Student: The target is a winged helix-turn-helix domain-containing protein from Klebsiella, possibly just one domain of it: MTDSLKKAYAYSIGREVLYQTSGCLLLNIQRVGESSPKVCSLKLRKTMSELFLYLLENATTRVVSDEELLTQVWDKNGLKGTPHRLWEVMKDLKRKISELGVDEEFILRINSHGYLIKDGFVLPLYHIG

The starting design is this minibinder: MPKIVIIAGEENGEPSAKIDLDDPNILKLLTYSFLVEMAEADSEKELELASAAAIEAYRKAVEAGMDEETAEFLKKVFKEKYEEFLKRRQ

Modelled complex:
């Protein structure tokens, strides 16, 4: 279907971290000085992964409101969503991304209303099947 | 602009891949991502497609200036992930 053709294989985040969408996997390869390279990876749990994917798909071109996030990430999945729960999951998501090496806050809080992804910070990577 | 990672399935009966990216940081991460897919493959065909994608991403990462230590590391990971695939199939 046309919708499946618009699903990204992965997102580049700050050109330093990759989010692989089907595996819900954040990953980085780090090398400090002359040390051996190491992989840092982290799998996002289902609610957090759905929140992040929704932001990546929708919040690069417009503000995505708290109400929209509660509907699309919680209500549509049969979960009880509250503003406090959204704030908690968002805070934890930002912490996990920072742990992988992205220190810049690119998921911007907009006037107690919603979220926007900083322009140019994420790059979708598609495959054409 | 969206970047395109093209995995051509069978070209003349053989797996092939084309990746339209020049950033070595992104390419090294894609290489690892495809290697994880290789280890998680459920068939020889899935293994071959993921392997072709990993090889192409690696090749382009080297061309784009990926450092030698990371290159050697990814070669080790390739062998490890292939062995993981084989163990799953026993």

Where do they meet?

Tutor: Mostly on the target's strands. The binder's strand 1 pairs with target Y126, its helix 1 lies across target Y9, S12, L18 and I29, and its helix 3 reaches target P37 and V39. Every structure and outcome here comes from prediction, with nothing measured in a lab.

Student: The first mutant is K3E+L29N+A53Q. In the binder, loop residue K3 grazes target P124 to Y126, L29 in helix 1 packs against target V17, L18, N28 and I29, and A53 in helix 2 has no steady partner.

Tutor: It is expected to help, and becomes the running best. E3 forms a salt bridge with target K6, N29 hydrogen-bonds to target N28 and the backbone of E16 and I29, and Q53 bonds to target H127. Any of these polar matches could be responsible.

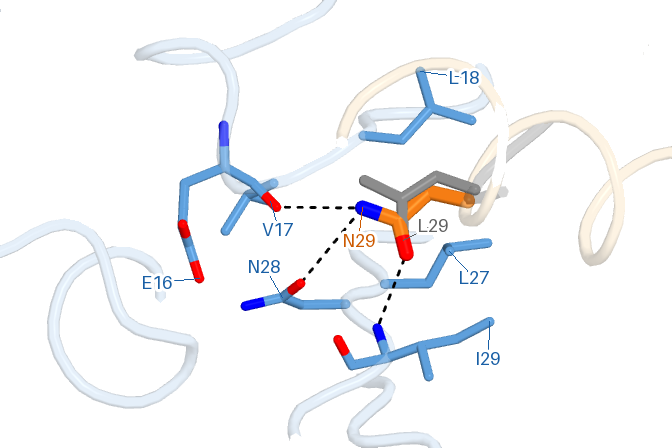
L29N beside target E16, V17, L18, L27, N28 and I29, with the old side chain gray, the new one orange and the target blue. Only one of the repeated predictions is pictured each time, with dashes for its possible hydrogen bonds; the discussion ignores those that don't recur across predictions.

Student: What about L30S+F34M+Q53T? L30 and F34, in helix 1, touch target Y9, L30 also meets target L18, and Q53 bonds to target H127.

Tutor: This is predicted to be very damaging. M34 still touches target Y9, but S30 hardly reaches it and T53 has no partner. Binder S33 and E37 also lose their hydrogen bonds to Y9, so serine may leave that ring poorly supported.

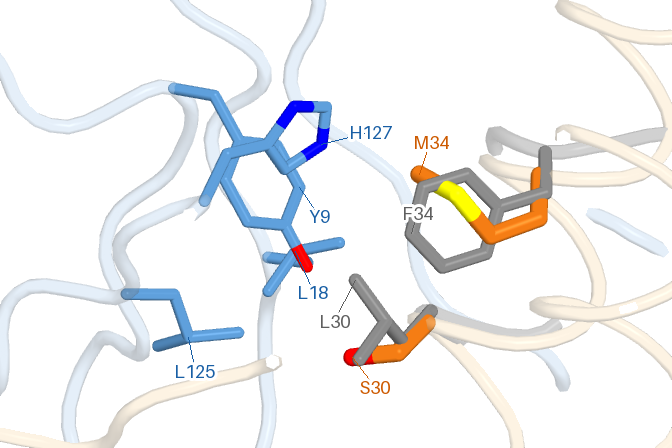
L30S+F34M with target Y9, L18, L125 and H127.

Student: And E3F+V5I+N29L? E3 pairs with target K6, V5 in strand 1 touches target I128, and N29 bonds to the target's backbone.

Tutor: It is predicted to be tolerated, and the running best stays. F3 rests on target P124 and Y126, I5 keeps the I128 contact, and L29 regains its original packing. Nonpolar contact may offset the lost polar bonds.

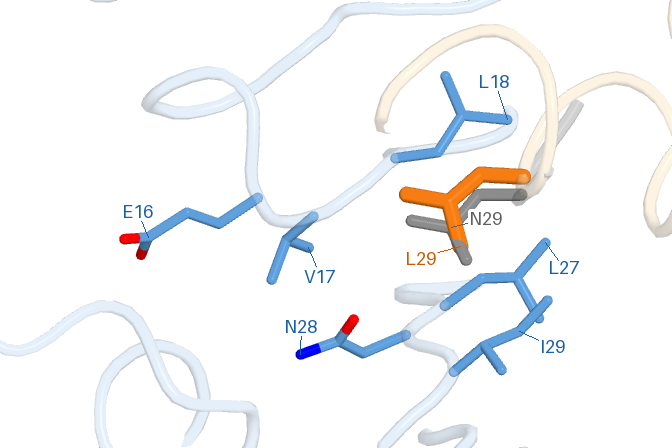
N29L with target E16, V17, L18, L27, N28 and I29.

Student: Next is D23W+Y32V. Loop residue D23 has a salt bridge with target R15, and Y32 in helix 1 covers target L27 and V39.

Tutor: The pair is expected to hurt. W23 lies against target R15 and L123, while V32 touches target L27, I29 and V39. Losing the charge pair or the broad aromatic ring could explain it.

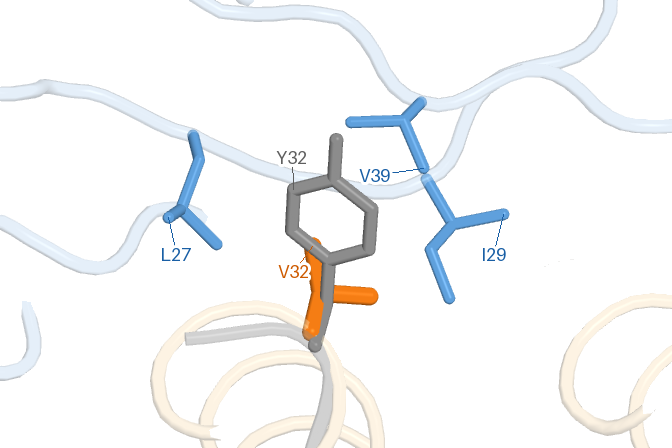
Y32V with target L27, I29 and V39.

Student: How does I6V+I26L fare? I6 pairs its backbone with target Y126 and I128, and I26 in helix 1 touches target S12 and R15.

Tutor: Though conservative, it is predicted to be damaging. V6 loses the backbone bond to target I128, and L26 loses target R15. Exact side-chain shape may matter at either position.

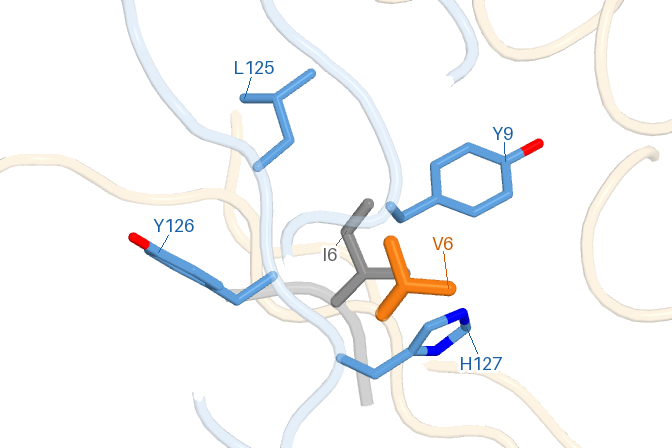
I6V with target Y9, L125, Y126 and H127.

Student: Then K28M+N29L? K28 in helix 1 packs against target I29 and bonds to its backbone, as N29 also does.

Tutor: Expect this to hurt. L29 packs broadly, but M28 only brushes target I29. Since N29L is tolerated in other company, suspicion falls on K28M or on removing both polar side chains together.

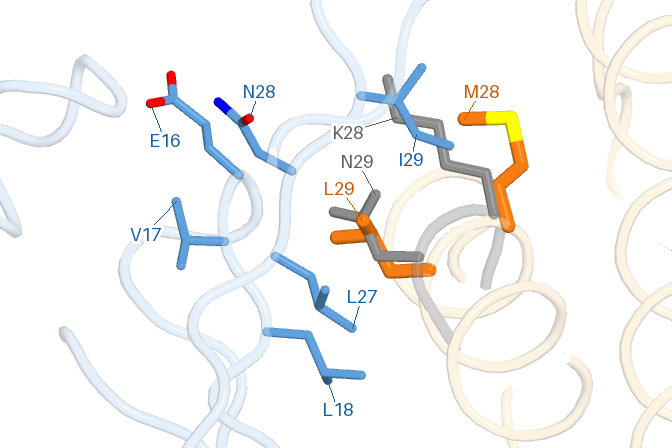
K28M+N29L with target E16, V17, L18, L27, N28 and I29.

Student: Consider D23E+N29T+Q53A. The old residues bond to target R15, the target's backbone and target H127, respectively.

Tutor: These are predicted to be tolerated, without displacing the running best. E23 keeps the salt bridge and adds a hydrogen bond to target S12, perhaps compensating as T29 merely packs and A53 loses contact. The hydrogen bonds from binder positions 29 and 53 appear dispensable here.

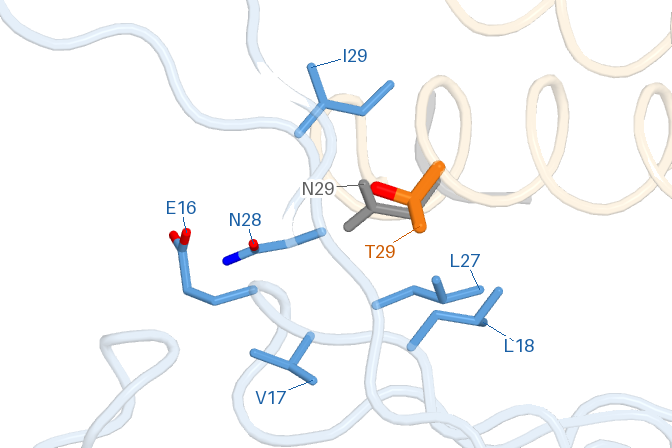
N29T with target E16, V17, L18, L27, N28 and I29.

Student: What of P2E+L30Y? Loop residue P2 skims target L123, and L30 sits on target Y9 and L18.

Tutor: It is expected to hurt. E2 gains a salt bridge with target R15, and Y30 bonds to target H127 while leaving L18. Tyrosine may fit less well than leucine, but the contacts offer no clear explanation.

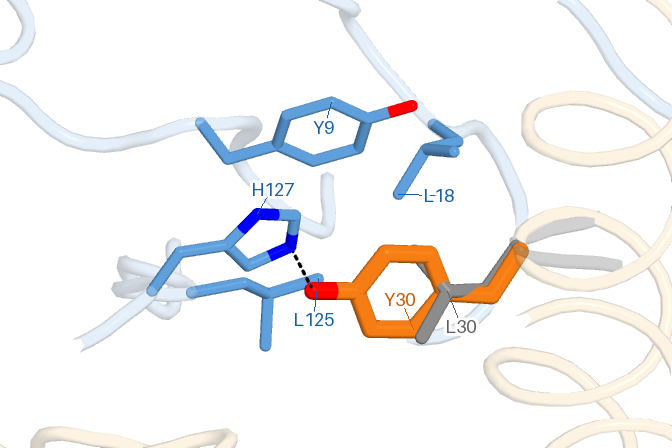
L30Y with target Y9, L18, L125 and H127.

Student: And I26S+K28M+L30Y? These helix 1 positions touch target S12 and R15, I29, and Y9 and L18, respectively.

Tutor: The combination is predicted to be severely damaging. No reliable binding arrangement emerges, so new contacts can't be read. Altering so much of one helix face plausibly unseats it.

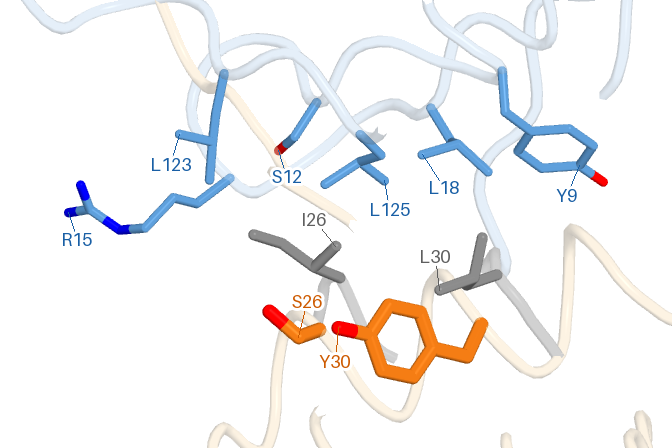
I26S+L30Y laid onto the earlier design's pose, with target Y9, S12, R15, L18, L123 and L125.

Student: Now I4V+A8L, in strand 1. I4 packs against target L123 and L125 and pairs with Y126, while A8 has no lasting contact.

Tutor: This is predicted to be advantageous, and both substitutions join the running best. V4 adds backbone pairing with target P124. L8 pairs with target I128 and packs against H127 and G129. The strand pairing extends at both ends, a likely reason, though neither substitution is isolated.

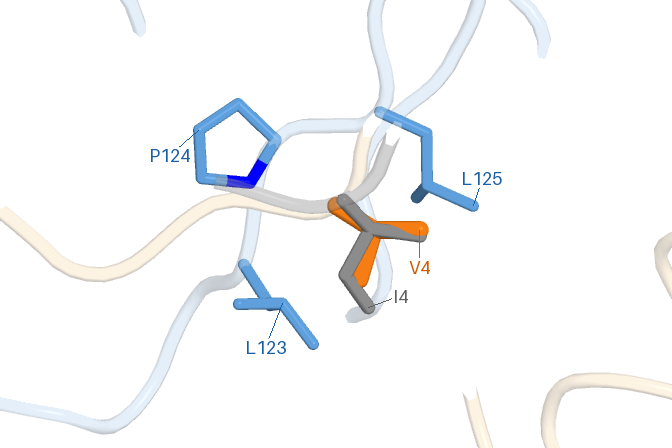
I4V with target L123, P124 and L125.

Student: What about I26A+S33Q+E69D? I26 touches target S12 and R15, S33 bonds to target Y9, and E69 in helix 3 meets target R31 and P37.

Tutor: It is expected to hurt badly. The binder shifts, A26 and D69 lose steady contact, and Q33 touches target L125 instead of Y9. The shortened side chains probably fall short, and glutamine may be too long for serine's place.

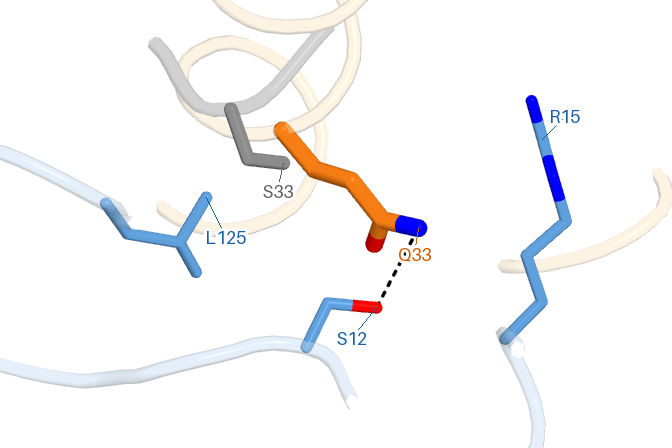
S33Q with target S12, R15 and L125, the old binder laid onto the new pose.

Student: And E3P+V4I? E3 meets target K6, P124 and Y126, and V4 pairs with target P124 and Y126.

Tutor: That is predicted to be damaging. I4 keeps valine's contacts, whereas P3 retains only target Y126. Proline may give up the salt bridge without the packing that phenylalanine offers in return.

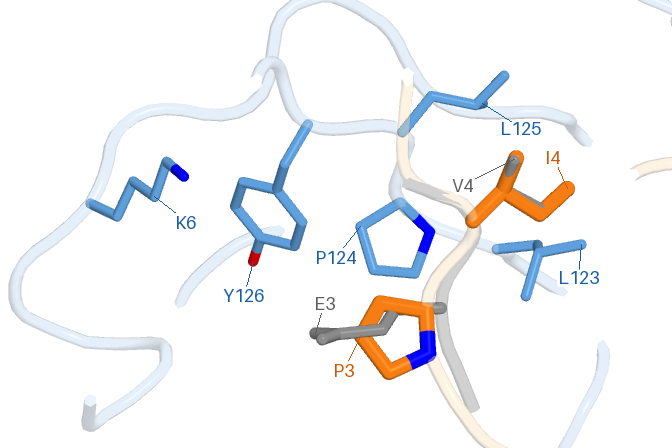
E3P+V4I with target K6, L123, P124, L125 and Y126.

Student: Take M1Y+I26S. M1, at the binder's tip, touches target T60 and P124, and I26 touches target S12 and R15.

Tutor: Expect it to hurt greatly. S26 hydrogen-bonds to target S12, but Y1 finds no partner, the binder moves, and some packing around strand 1 disappears. A small polar group seems a poor replacement for isoleucine's bulk.

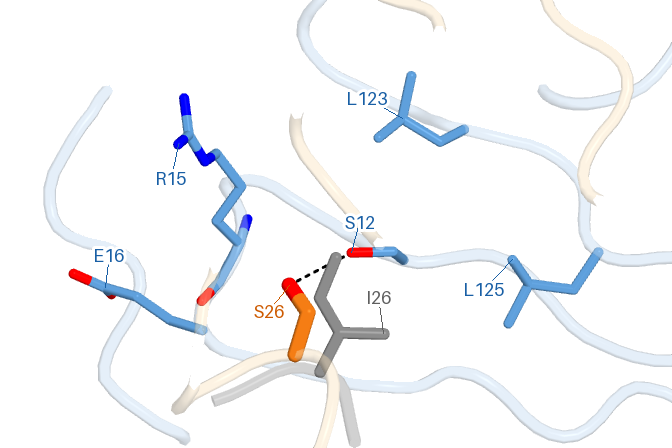
I26S with target S12, R15, E16, L123 and L125.

Student: How about E3Q+I26Q+F34L? E3 pairs with target K6, I26 lies against target S12 and R15, and F34 against target Y9.

Tutor: It is predicted to be highly damaging. Q3 loses the salt bridge and most contact, yet Q26 keeps both partners and L34 still meets target Y9. The contacts explain only part of this, and binder position 26 may need a nonpolar, branched shape.

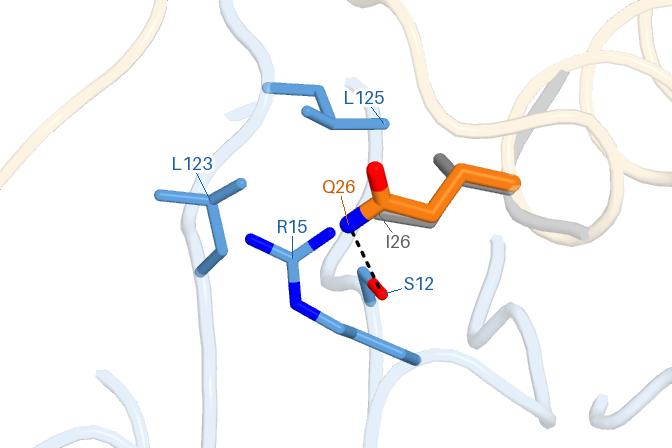
I26Q with target S12, R15, L123 and L125.

Student: Then L30H+S33G? L30 now packs against target Y9 and L125, and S33 bonds to that tyrosine.

Tutor: This is expected to hurt a lot. H30 bonds to target Y9, but G33 cannot replace serine's hydroxyl, and binder E37 loses Y9 too. Glycine may also loosen the helix, and histidine makes this patch more polar.

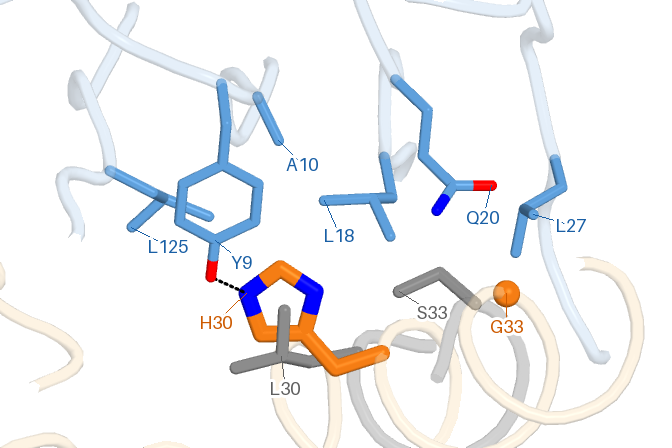
L30H+S33G with target Y9, A10, L18, Q20, L27 and L125.

Student: What happens with I7K+N29Q+Q53I? I7 in strand 1 grazes target I128, N29 bonds to target E16, N28 and I29, and Q53 to target H127.

Tutor: The mutant is predicted to be damaging. K7 and I53 have no steady partners, and Q29 loses target L27 and the I29 backbone bond. Threonine also lacks that bond yet is tolerated, so glutamine's length is a likelier problem, if this position is responsible.

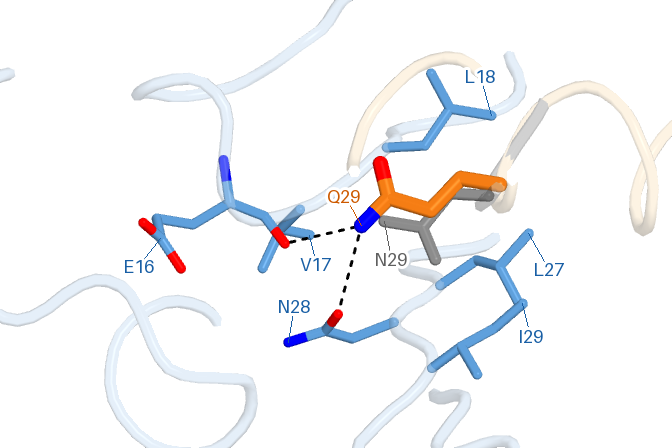
N29Q with target E16, V17, L18, L27, N28 and I29.

Student: And I6V+I7H+F73Q? I6 pairs with target Y126 and I128, I7 brushes target I128, and F73 in helix 3 covers target I29, P37 and V39.

Tutor: It is expected to hurt severely. V6 and H7 contact the target much as before, but Q73 scarcely reaches even P37. Uncovering that nonpolar patch is the most apparent cause.

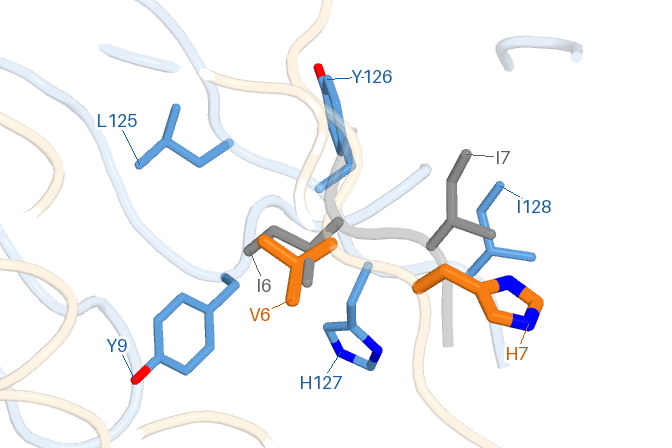
I6V+I7H with target Y9, L125, Y126, H127 and I128.

Student: What about I6G+E69Q+F73V? I6 pairs with the target's strand, E69 touches target R31 and P37, and F73 covers the adjacent nonpolar patch.

Tutor: These are predicted to be damaging. Q69 bonds to target R31, but V73 holds only target P37, and G6 loses its backbone pairing. Flexible glycine probably frays the strand.

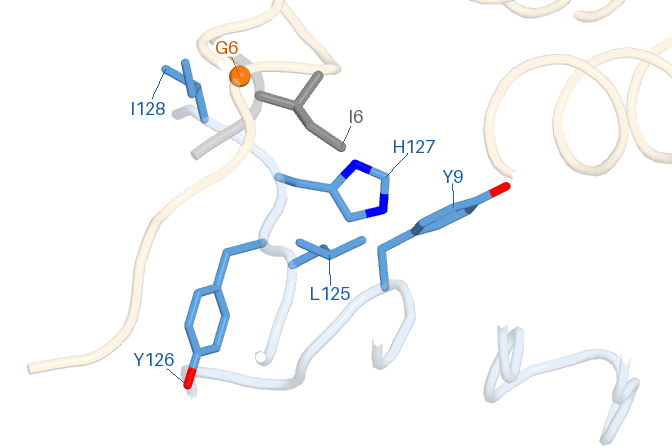
I6G with target Y9, L125, Y126, H127 and I128.

Student: And I6H+N29M? I6 pairs with target Y126 and I128, and N29 bonds to target E16, N28 and I29.

Tutor: This is expected to hurt. H6 keeps only the pairing with target I128, packing near the binder's tip thins, and M29 replaces hydrogen bonds with packing. Leucine makes a similar trade and can be tolerated, which points toward histidine or methionine's length.

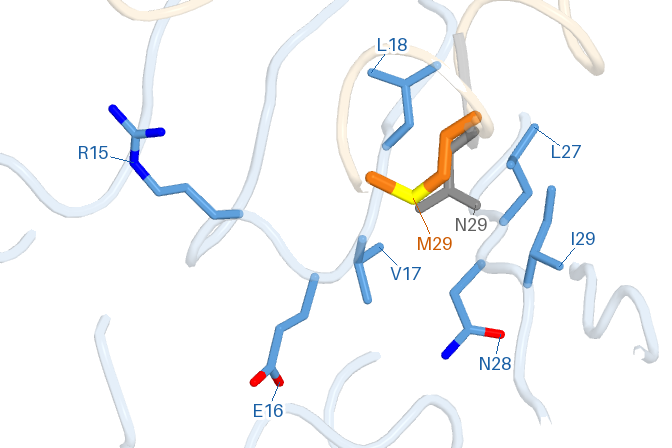
N29M with target R15, E16, V17, L18, L27, N28 and I29.

Student: Which design is best overall?

Tutor: The one carrying K3E+I4V+A8L+L29N+A53Q, predicted to be highly advantageous over the start, with a confidently modelled interface: MPEVVIILGEENGEPSAKIDLDDPNILKNLTYSFLVEMAEADSEKELELASAQAIEAYRKAVEAGMDEETAEFLKKVFKEKYEEFLKRRQ

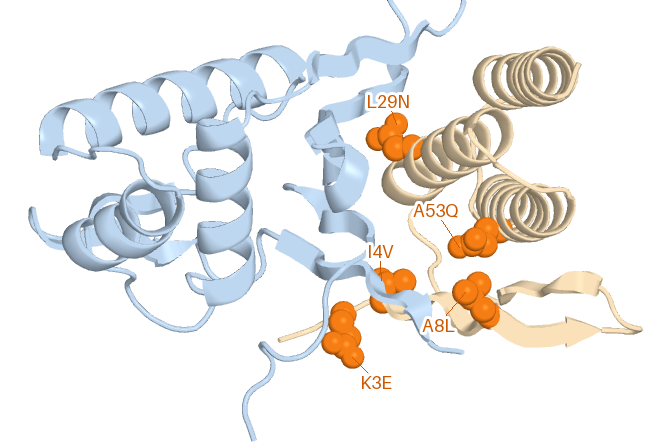
The final complex, with the target pale blue, the binder pale orange and side chains that differ from the start as orange spheres.

Student: So what does this target want from a binder?

Tutor: The predictions favor an extended strand pairing along target P124 to I128, carried by binder V4, I6 and L8. In helix 1 they favor nonpolar I26 against target S12 and R15, and L30 and F34 against target Y9, with S33 and E37 hydrogen-bonding to it. Aromatic Y32 and F73 suit the patch around target L27, I29, P37 and V39, and acidic side chains at binder positions 3 and 23 suit target K6 and R15. Binder position 29 accepts asparagine, threonine or leucine, and Q53 seems optional.

Most substitutions come in groups, so individual blame is uncertain. Still, the predictions argue against replacing binder I6, I26 or L30, removing the hydroxyl of S33 or the ring of F73, and putting proline at position 3 or a long side chain at 29.